Biochemist: The target is the stress response translation initiation inhibitor YciH from Opitutae, possibly a single domain of it: MGRVEIRREKAGRGGKTVTTLQAFATHLPQSQLERLCYDLKKHCACGGTRKERTIELQGDVRERAFAFLLQRGFAPVRSGG

The starting nanobody, numbered sequentially along its chain, is: QVQLQESGGGLVQPGGSLRLSCAASGRTISTLNVSWFRQAPGKEREFVAVAYRGGGPPFYADSVQGRFTVSRDDAKNTVYLQMNSLKPEDTAVYYCAIAELLSRGSALVYWGQGTQVTVSS

Folding the sequences together gives this model.
């Protein structure tokens, strides 16, 4: 599954807090990232969007995303903290 | 209720080796991915390695790739981290972890108590 970077961002999004997942391993196809985004939104009970190889989730859901990614066999790394 | 117990830490010289164990109780881990993390003083806990359920190639952080090897012995309900060519930068408390997705958007991460690894002359 590979590395994924988890960040909290608060500026530049109308002041709203988002959780950003980025730096996914290059071997993951876009279709898998699309499915992952769908599953994360369901698991975290939040809105979100995928743009290319970045997933943004509404709110500070870093803990939920971390546990989900860890369970799925990703290597989650917290950044910016 | 799963409990994770790390062991095998200690003091070692640079270039040395250690083998850490993560023994699980209360639950069979053969169907679970088991990950290693570490935390140096004043730093955030960081990913080290993951042993995938069912086998297959493990995944490692760039900083340990080629020096550390994770393995599992499902019969003993245990995961190992073989650490070779140790550097002072590897000094940290090492934790193993598993995650469980609960229904309706809940998840739990179970951590062990940690085992100290110190690499110094």
């Amino acid at each position: 599954m590979g590395r994924v970077e988890i960040r909290r961002e608060k500026a530049g999004r109308g002041g709203k807090t988002v959780t950003t997942l980025q730096a996914f391993a290059t071997h993951l196809p876009q279709s898998q990232l699309e499915r992952l985004c769908y599953d994360l939104k369901k698991h975290c009970a939040c809105g979100g969007t995928r743009k290319e190889r970045t997933i943004e989730l509404q709110g500070d859901v870093r803990e939920r995303a971390f546990a989900f990614l860890l369970q799925r066999g990703f290597a989650p790394v917290r950044s910016g903290g | 209720q799963v409990q994770l117990q790390e062991s095998g830490g200690g003091l070692v010289q640079p270039g040395g080796s250690l083998r850490l164990s993560c023994a699980a109780s209360g639950r069979t881990i053969s169907t679970l991915n088991v990950s290693w993390f570490r935390q140096a003083p004043g730093k955030e806990r960081e990913f080290v390695a993951v042993a995938y359920r069912g086998g297959g190639p493990p995944f490692y952080a760039d900083s340990v790739q080629g020096r550390f090897t994770v393995s599992r012995d499902d019969a003993k309900n245990t995961v190992y981290l073989q650490m070779n060519s140790l550097k002072p930068e590897d000094t940290a408390v090492y934790y193993c972890a598993i995650a469980e997705l609960l229904s309706r958007g809940s998840a739990l991460v179970y951590w062990g108590q940690g085992t100290q690894v110190t690499v110094s002359s």

Structural biologist: Every structure and binding outcome here is a prediction from a modeled interface, not a measurement.

Biochemist: What does L101M do in the binder's CDR3?

Structural biologist: It is predicted to be severely damaging. Leucine rests against the target's helical F68 and Q71, whereas the methionine variant cannot be placed reliably. Both side chains are hydrophobic, so leucine's compact, branched shape may be what matters.

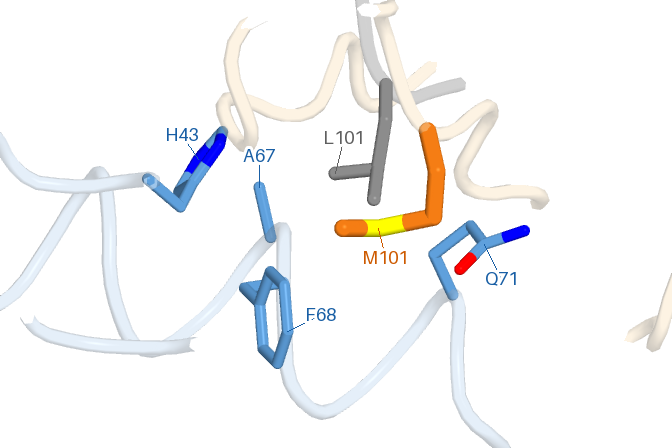
L101M laid onto the earlier pose near target H43, F68 and Q71, with the old side chain gray, the new one orange and target residues blue. These views use one predicted model apiece and draw its polar contacts as dashes; a bond that most other predictions lack is treated as absent in the text.

Biochemist: And A99S + G105Q, also in CDR3?

Structural biologist: Predicted binding is reduced, and the binder's position becomes uncertain. A99 nestles against target L70 and Q71, while G105 grazes target H43. A hydroxyl may suit that nonpolar contact poorly, or glutamine may crowd the loop; the pair doesn't separate these possibilities.

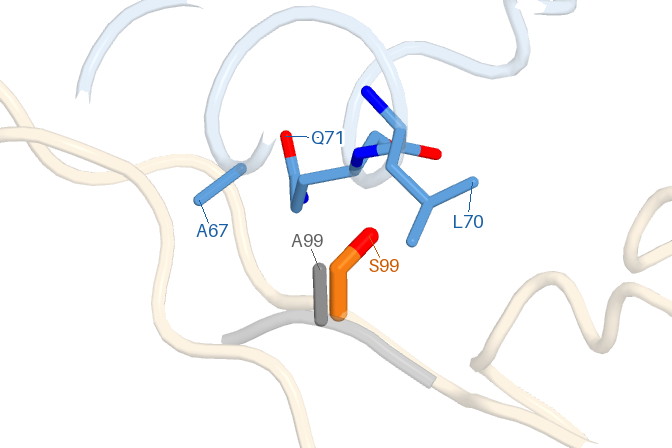
A99S laid onto the earlier pose beside target A67, L70 and Q71.

Biochemist: What about N33S in CDR1 with Y52H in CDR2?

Structural biologist: N33S + Y52H is a large predicted loss. N33 hydrogen-bonds to the backbone of target Q71, and Y52 to that of target G73, just past the helix. Shorter side chains might not reach those partners, though the model is too uncertain to show it.

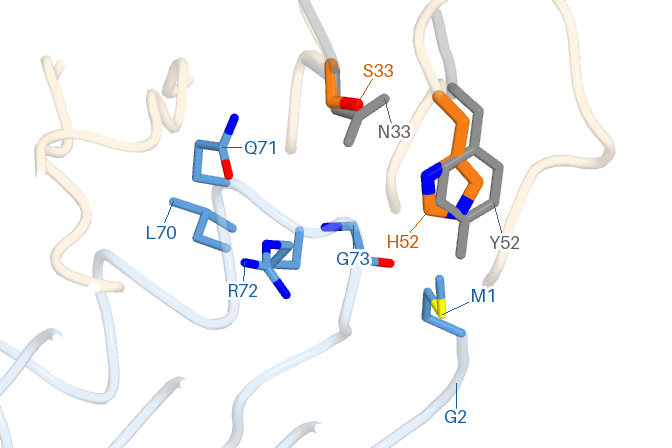
N33S + Y52H laid onto the earlier pose around target Q71, R72 and G73.

Biochemist: How does R104P + L108K fare in CDR3?

Structural biologist: It is predicted to be advantageous and becomes the working design. Neither original residue has a lasting target contact. P104 now brushes target K42, H43 and A45, and K108 brushes target A67. The binder's G105 also gains a backbone-to-backbone hydrogen bond with target H43. Proline might stiffen the loop into a suitable shape, but neither mutation can take the credit alone.

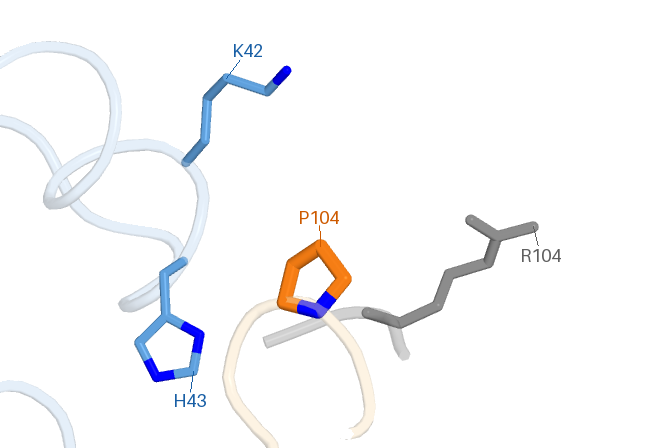
R104P next to target K42 and H43.

Biochemist: What happens with Y52Q + G105S on that design?

Structural biologist: Predicted binding is sharply reduced, with no dependable docking. Both positions make backbone hydrogen bonds, Y52 with target G73 and G105 with target H43. Glutamine gives up the ring's packing, and serine may restrict a bend that glycine allows.

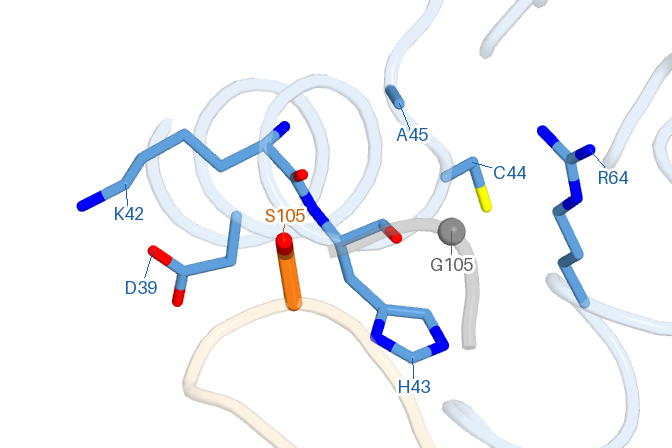
G105S laid onto the earlier pose near target K42, H43 and C44.

Biochemist: And R53T + V109F, in CDR2 and CDR3?

Structural biologist: That is predicted to be strongly deleterious, and no clear arrangement emerges. R53 has no consistent target contact, but V109 sits against the target helix at F66, A67 and L70. An oversized ring there is a plausible cause, although threonine could affect CDR2 indirectly.

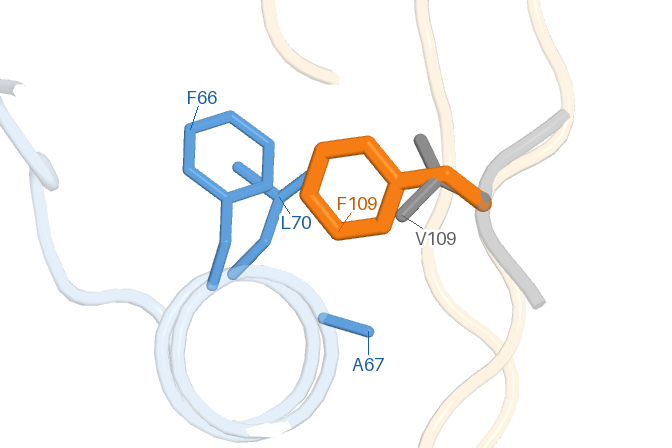
V109F laid onto the earlier pose against target F66, A67 and L70.

Biochemist: What does L101R + S106L give?

Structural biologist: A large predicted loss, again without a trustworthy model. In the working design, L101 contacts target H43, F68 and Q71, and S106 skims target H43. Arginine would bring charge to a partly aromatic patch, while leucine adds bulk beside the hydrogen-bonded G105. Either might interfere.

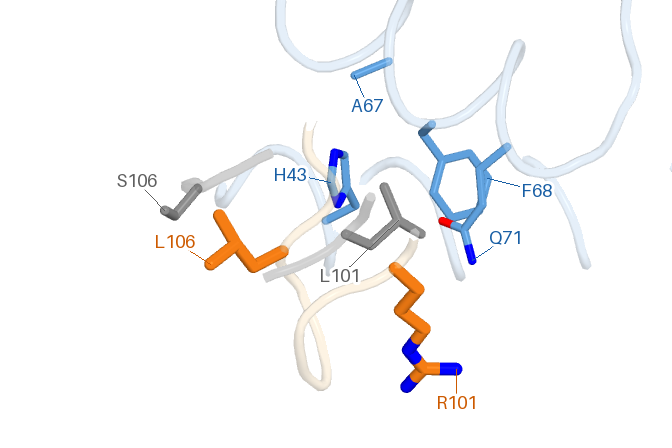
L101R + S106L with target H43, A67, F68 and Q71.

Biochemist: How about P104R + V109I?

Structural biologist: It is predicted to weaken binding greatly, and the placement is unresolved. Restoring arginine removes the proline beside target K42 and H43. Isoleucine is only one carbon larger than valine, but space against target F66, A67 and L70 may be tight.

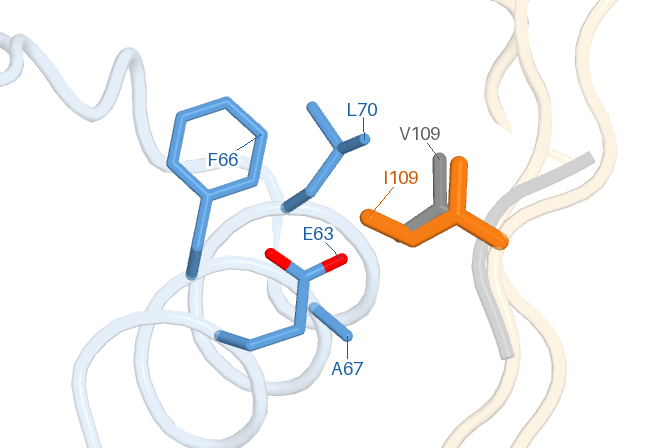
V109I with target E63, F66, A67 and L70.

Biochemist: And the CDR3 neighbors, A107S + K108H?

Structural biologist: Together they are predicted to be very damaging. Both original residues only graze target A67, and the variant has no reliable fit to inspect, so the contacts don't explain the loss.

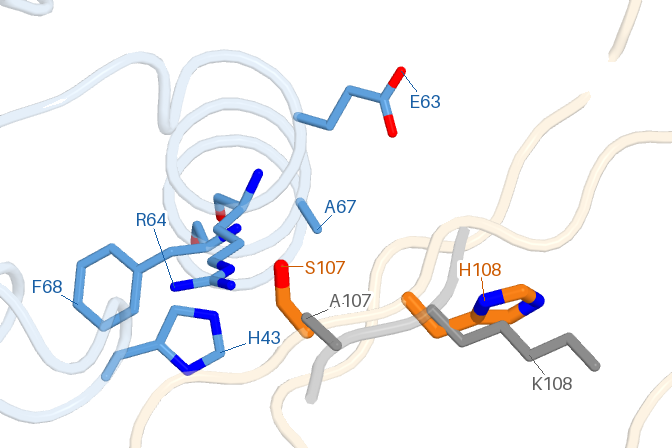
A107S + K108H laid onto the earlier pose near target H43, E63, R64 and A67.

Biochemist: What comes of Y52F + A107T?

Structural biologist: Predicted binding is heavily reduced, with the docking left in doubt. Phenylalanine keeps the ring but lacks the hydroxyl needed to hydrogen-bond with target G73. Threonine also adds a branch near target A67, so the missing hydroxyl may not be the whole story.

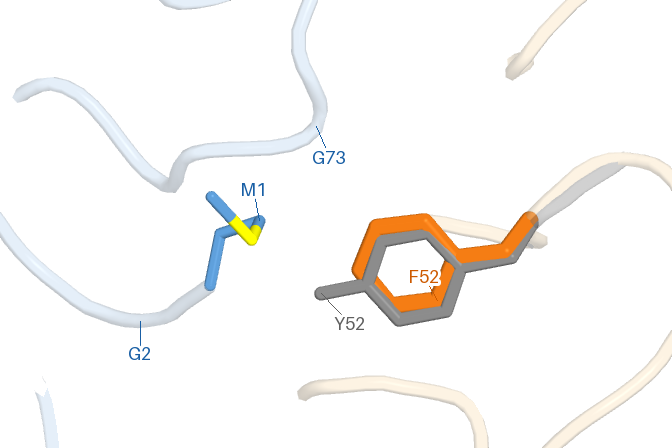
Y52F laid onto the earlier pose near target M1, G2 and G73.

Biochemist: What about Y52R alone?

Structural biologist: It is predicted to strengthen binding, and it joins the working design. Arginine keeps the hydrogen bond to the target's G73 backbone, adds one to the M1 backbone and lies against M1. The binder's N33 also settles against target G73. Arginine's length and hydrogen-bond donors probably let it bridge the two segments, although M1 may not be a chain end in the full protein.

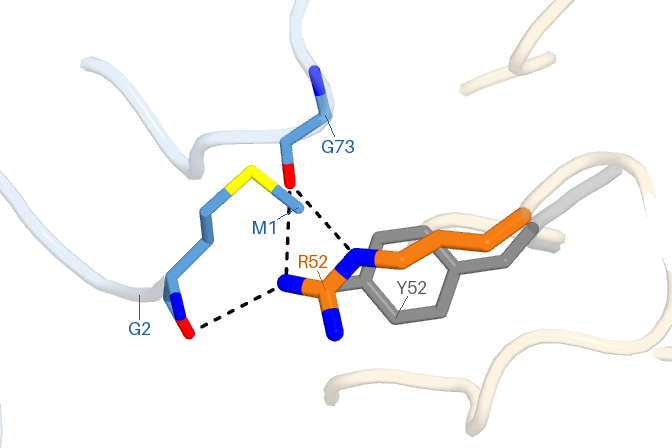
Y52R beside target M1, G2 and G73.

Biochemist: How does S35A in CDR1 do with L101Y?

Structural biologist: S35A + L101Y is predicted to be strongly deleterious. A35 leans on target L70, which serine only brushed, and N33 gains a hydrogen bond to that residue's backbone. But Y101 keeps only target H43, losing F68 and Q71. Elsewhere, N33 loses its packing with target G73, framework F37 loses target L70, and R52 loses its hydrogen bond to target M1. This suggests that the whole binder shifts, perhaps to accommodate the ring.

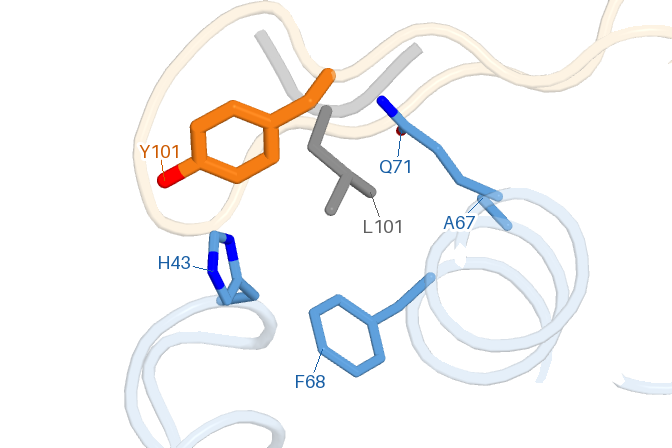
L101Y with target H43, A67, F68 and Q71.

Biochemist: And R53K + A107S?

Structural biologist: Predicted binding is improved, so both enter the working design. Position 53 still has no lasting target contact. S107 lightly touches target H43, E63 and R64 as well as A67, and a small hydroxyl may suit those polar surroundings. Serine also appeared in the unfavorable pair with K108H, which points to that histidine or the different background. Neither mutation here is isolated.

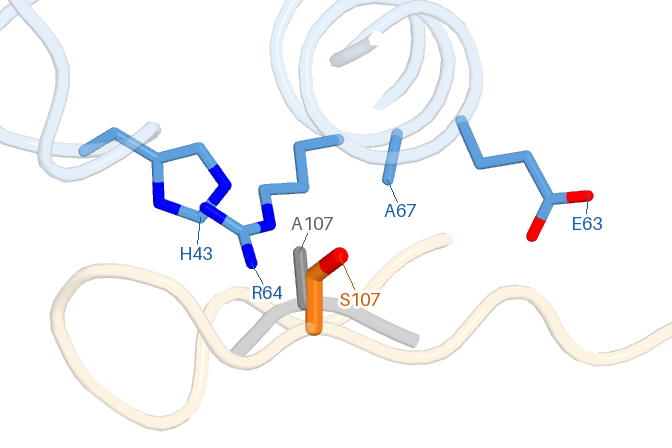
A107S among target H43, E63, R64 and A67.

Biochemist: What does R52D do?

Structural biologist: It is predicted to weaken binding. The hydrogen bonds to target M1 and G73 disappear, along with the packing against M1. Aspartate is short and normally cannot donate a hydrogen bond to a backbone carbonyl, which probably explains why it loses touch.

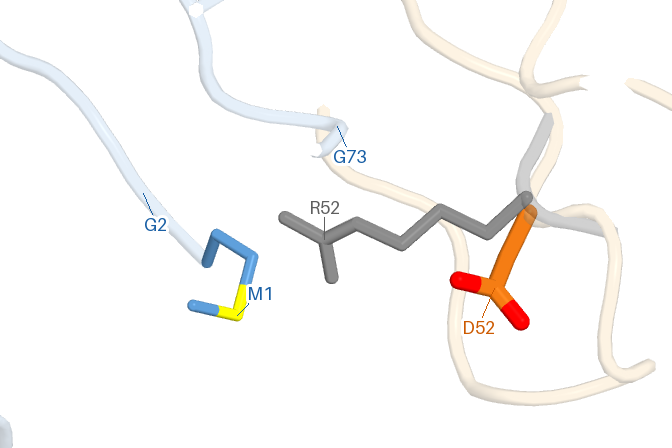
R52D near target M1, G2 and G73.

Biochemist: What about N33G + P104S?

Structural biologist: The pair is a major predicted loss and yields no convincing pose. Glycine removes the side chain that hydrogen-bonds to target Q71 and rests against G73. Serine meanwhile removes proline's constraint on CDR3, so two separate parts of the interface may loosen.

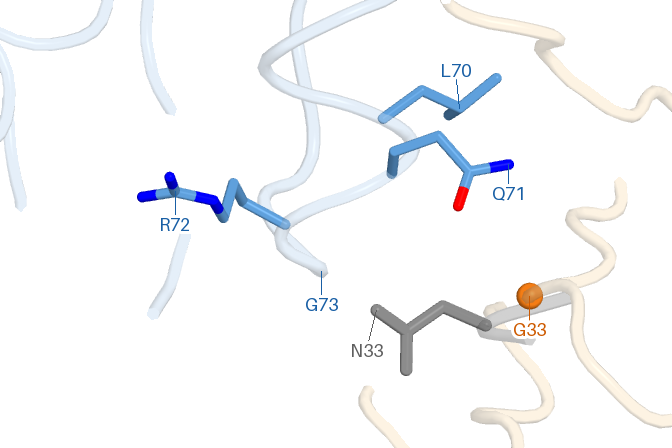
N33G beside target L70, Q71, R72 and G73.

Biochemist: And P104S + S107D?

Structural biologist: It is predicted to be severely damaging. D107 looks well placed, with a salt bridge to target R64, a hydrogen bond to H43 and packing against H43 and A67. However, S104 loses proline's light contacts, and the binder's G105 loses its backbone bond to target H43. The new side-chain interactions apparently cannot make up for a disturbed loop, whichever mutation disturbs it.

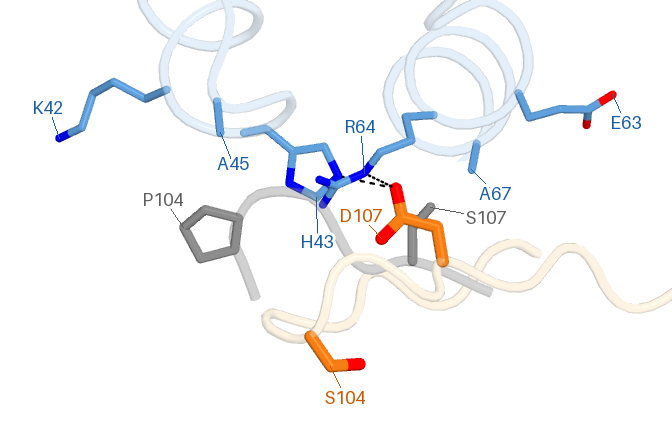
P104S + S107D near target K42, H43, E63, R64 and A67.

Biochemist: How does P104L fare by itself?

Structural biologist: Predicted binding is reduced. Leucine doesn't keep proline's glancing contacts with target K42, H43 and A45. This variant isolates the position, and it suggests that proline offers backbone shape that another nonpolar residue doesn't supply.

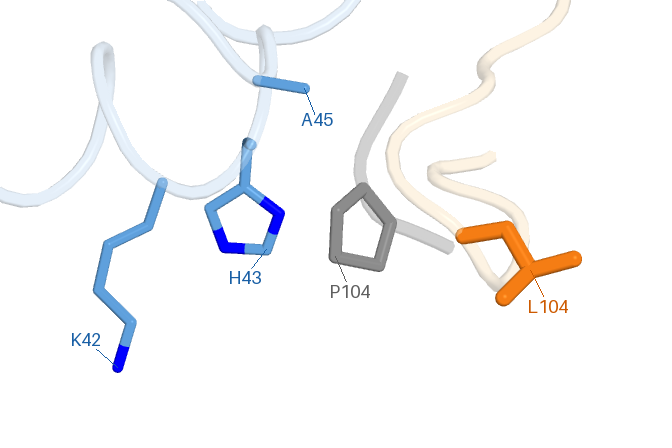
P104L near target K42, H43 and A45.

Biochemist: What happens with N33G + S107I?

Structural biologist: It is predicted to be highly deleterious, and the complex is poorly defined. Glycine again removes the hydrogen bond to target Q71, while isoleucine puts a bulky hydrophobic group near the target's charged E63 and R64. Either could be responsible.

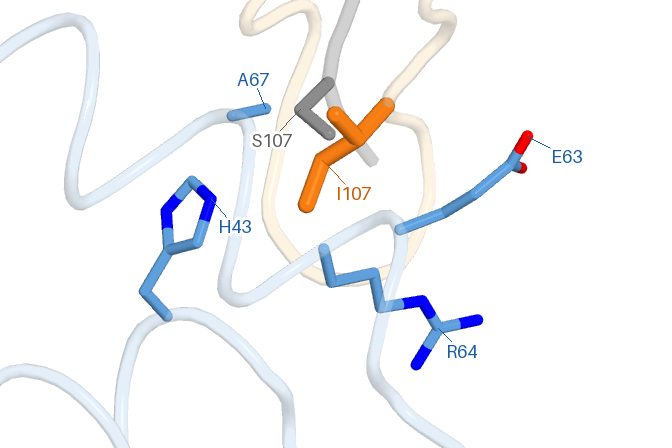
S107I with target H43, E63, R64 and A67.

Biochemist: Which design comes out best overall?

Structural biologist: The one carrying Y52R + R53K + R104P + A107S + L108K. Its predicted binding is greatly improved over the start, though its modeled interface is only moderately confident.

Its sequence is: QVQLQESGGGLVQPGGSLRLSCAASGRTISTLNVSWFRQAPGKEREFVAVARKGGGPPFYADSVQGRFTVSRDDAKNTVYLQMNSLKPEDTAVYYCAIAELLSPGSSKVYWGQGTQVTVSS

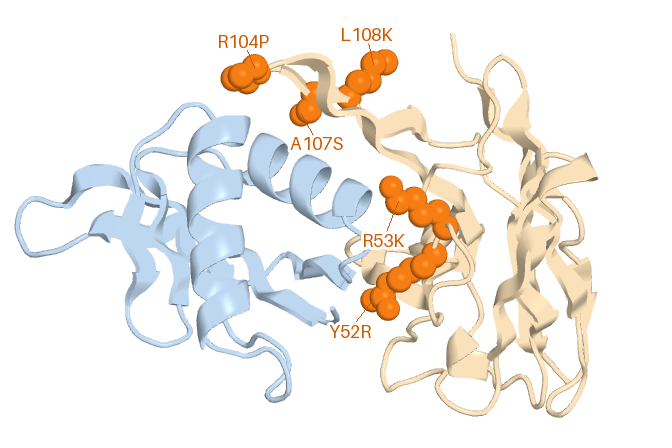
The final complex, with the target pale blue, the binder pale orange and side chains that differ from the start as orange spheres.

Biochemist: So what does this target want from a binder?

Structural biologist: The predictions favor close nonpolar packing along the target helix from F66 to Q71. The binder supplies it through small A99, branched L101 and V109, and the framework aromatics F37 and W111. Its F47 and F59 cover the target's strand at A75. Those aromatics were never varied, so their role is inferred from contacts alone.

Around that patch, the predictions favor hydrogen bonds to the target's backbone: N33 to Q71, a long donor such as R52 to M1 and G73, and G105 to H43. Proline is preferred at binder position 104, probably for loop shape, and a small serine is accommodated at 107.

They argue against methionine at 101, aspartate at 52 and leucine at 104. Less certainly, because the mutations come in pairs, they disfavor charge or a ring at 101, extra bulk at 105 or 109, and shortening N33. Even a new salt bridge can accompany a predicted loss when the backbone bond to target H43 is given up.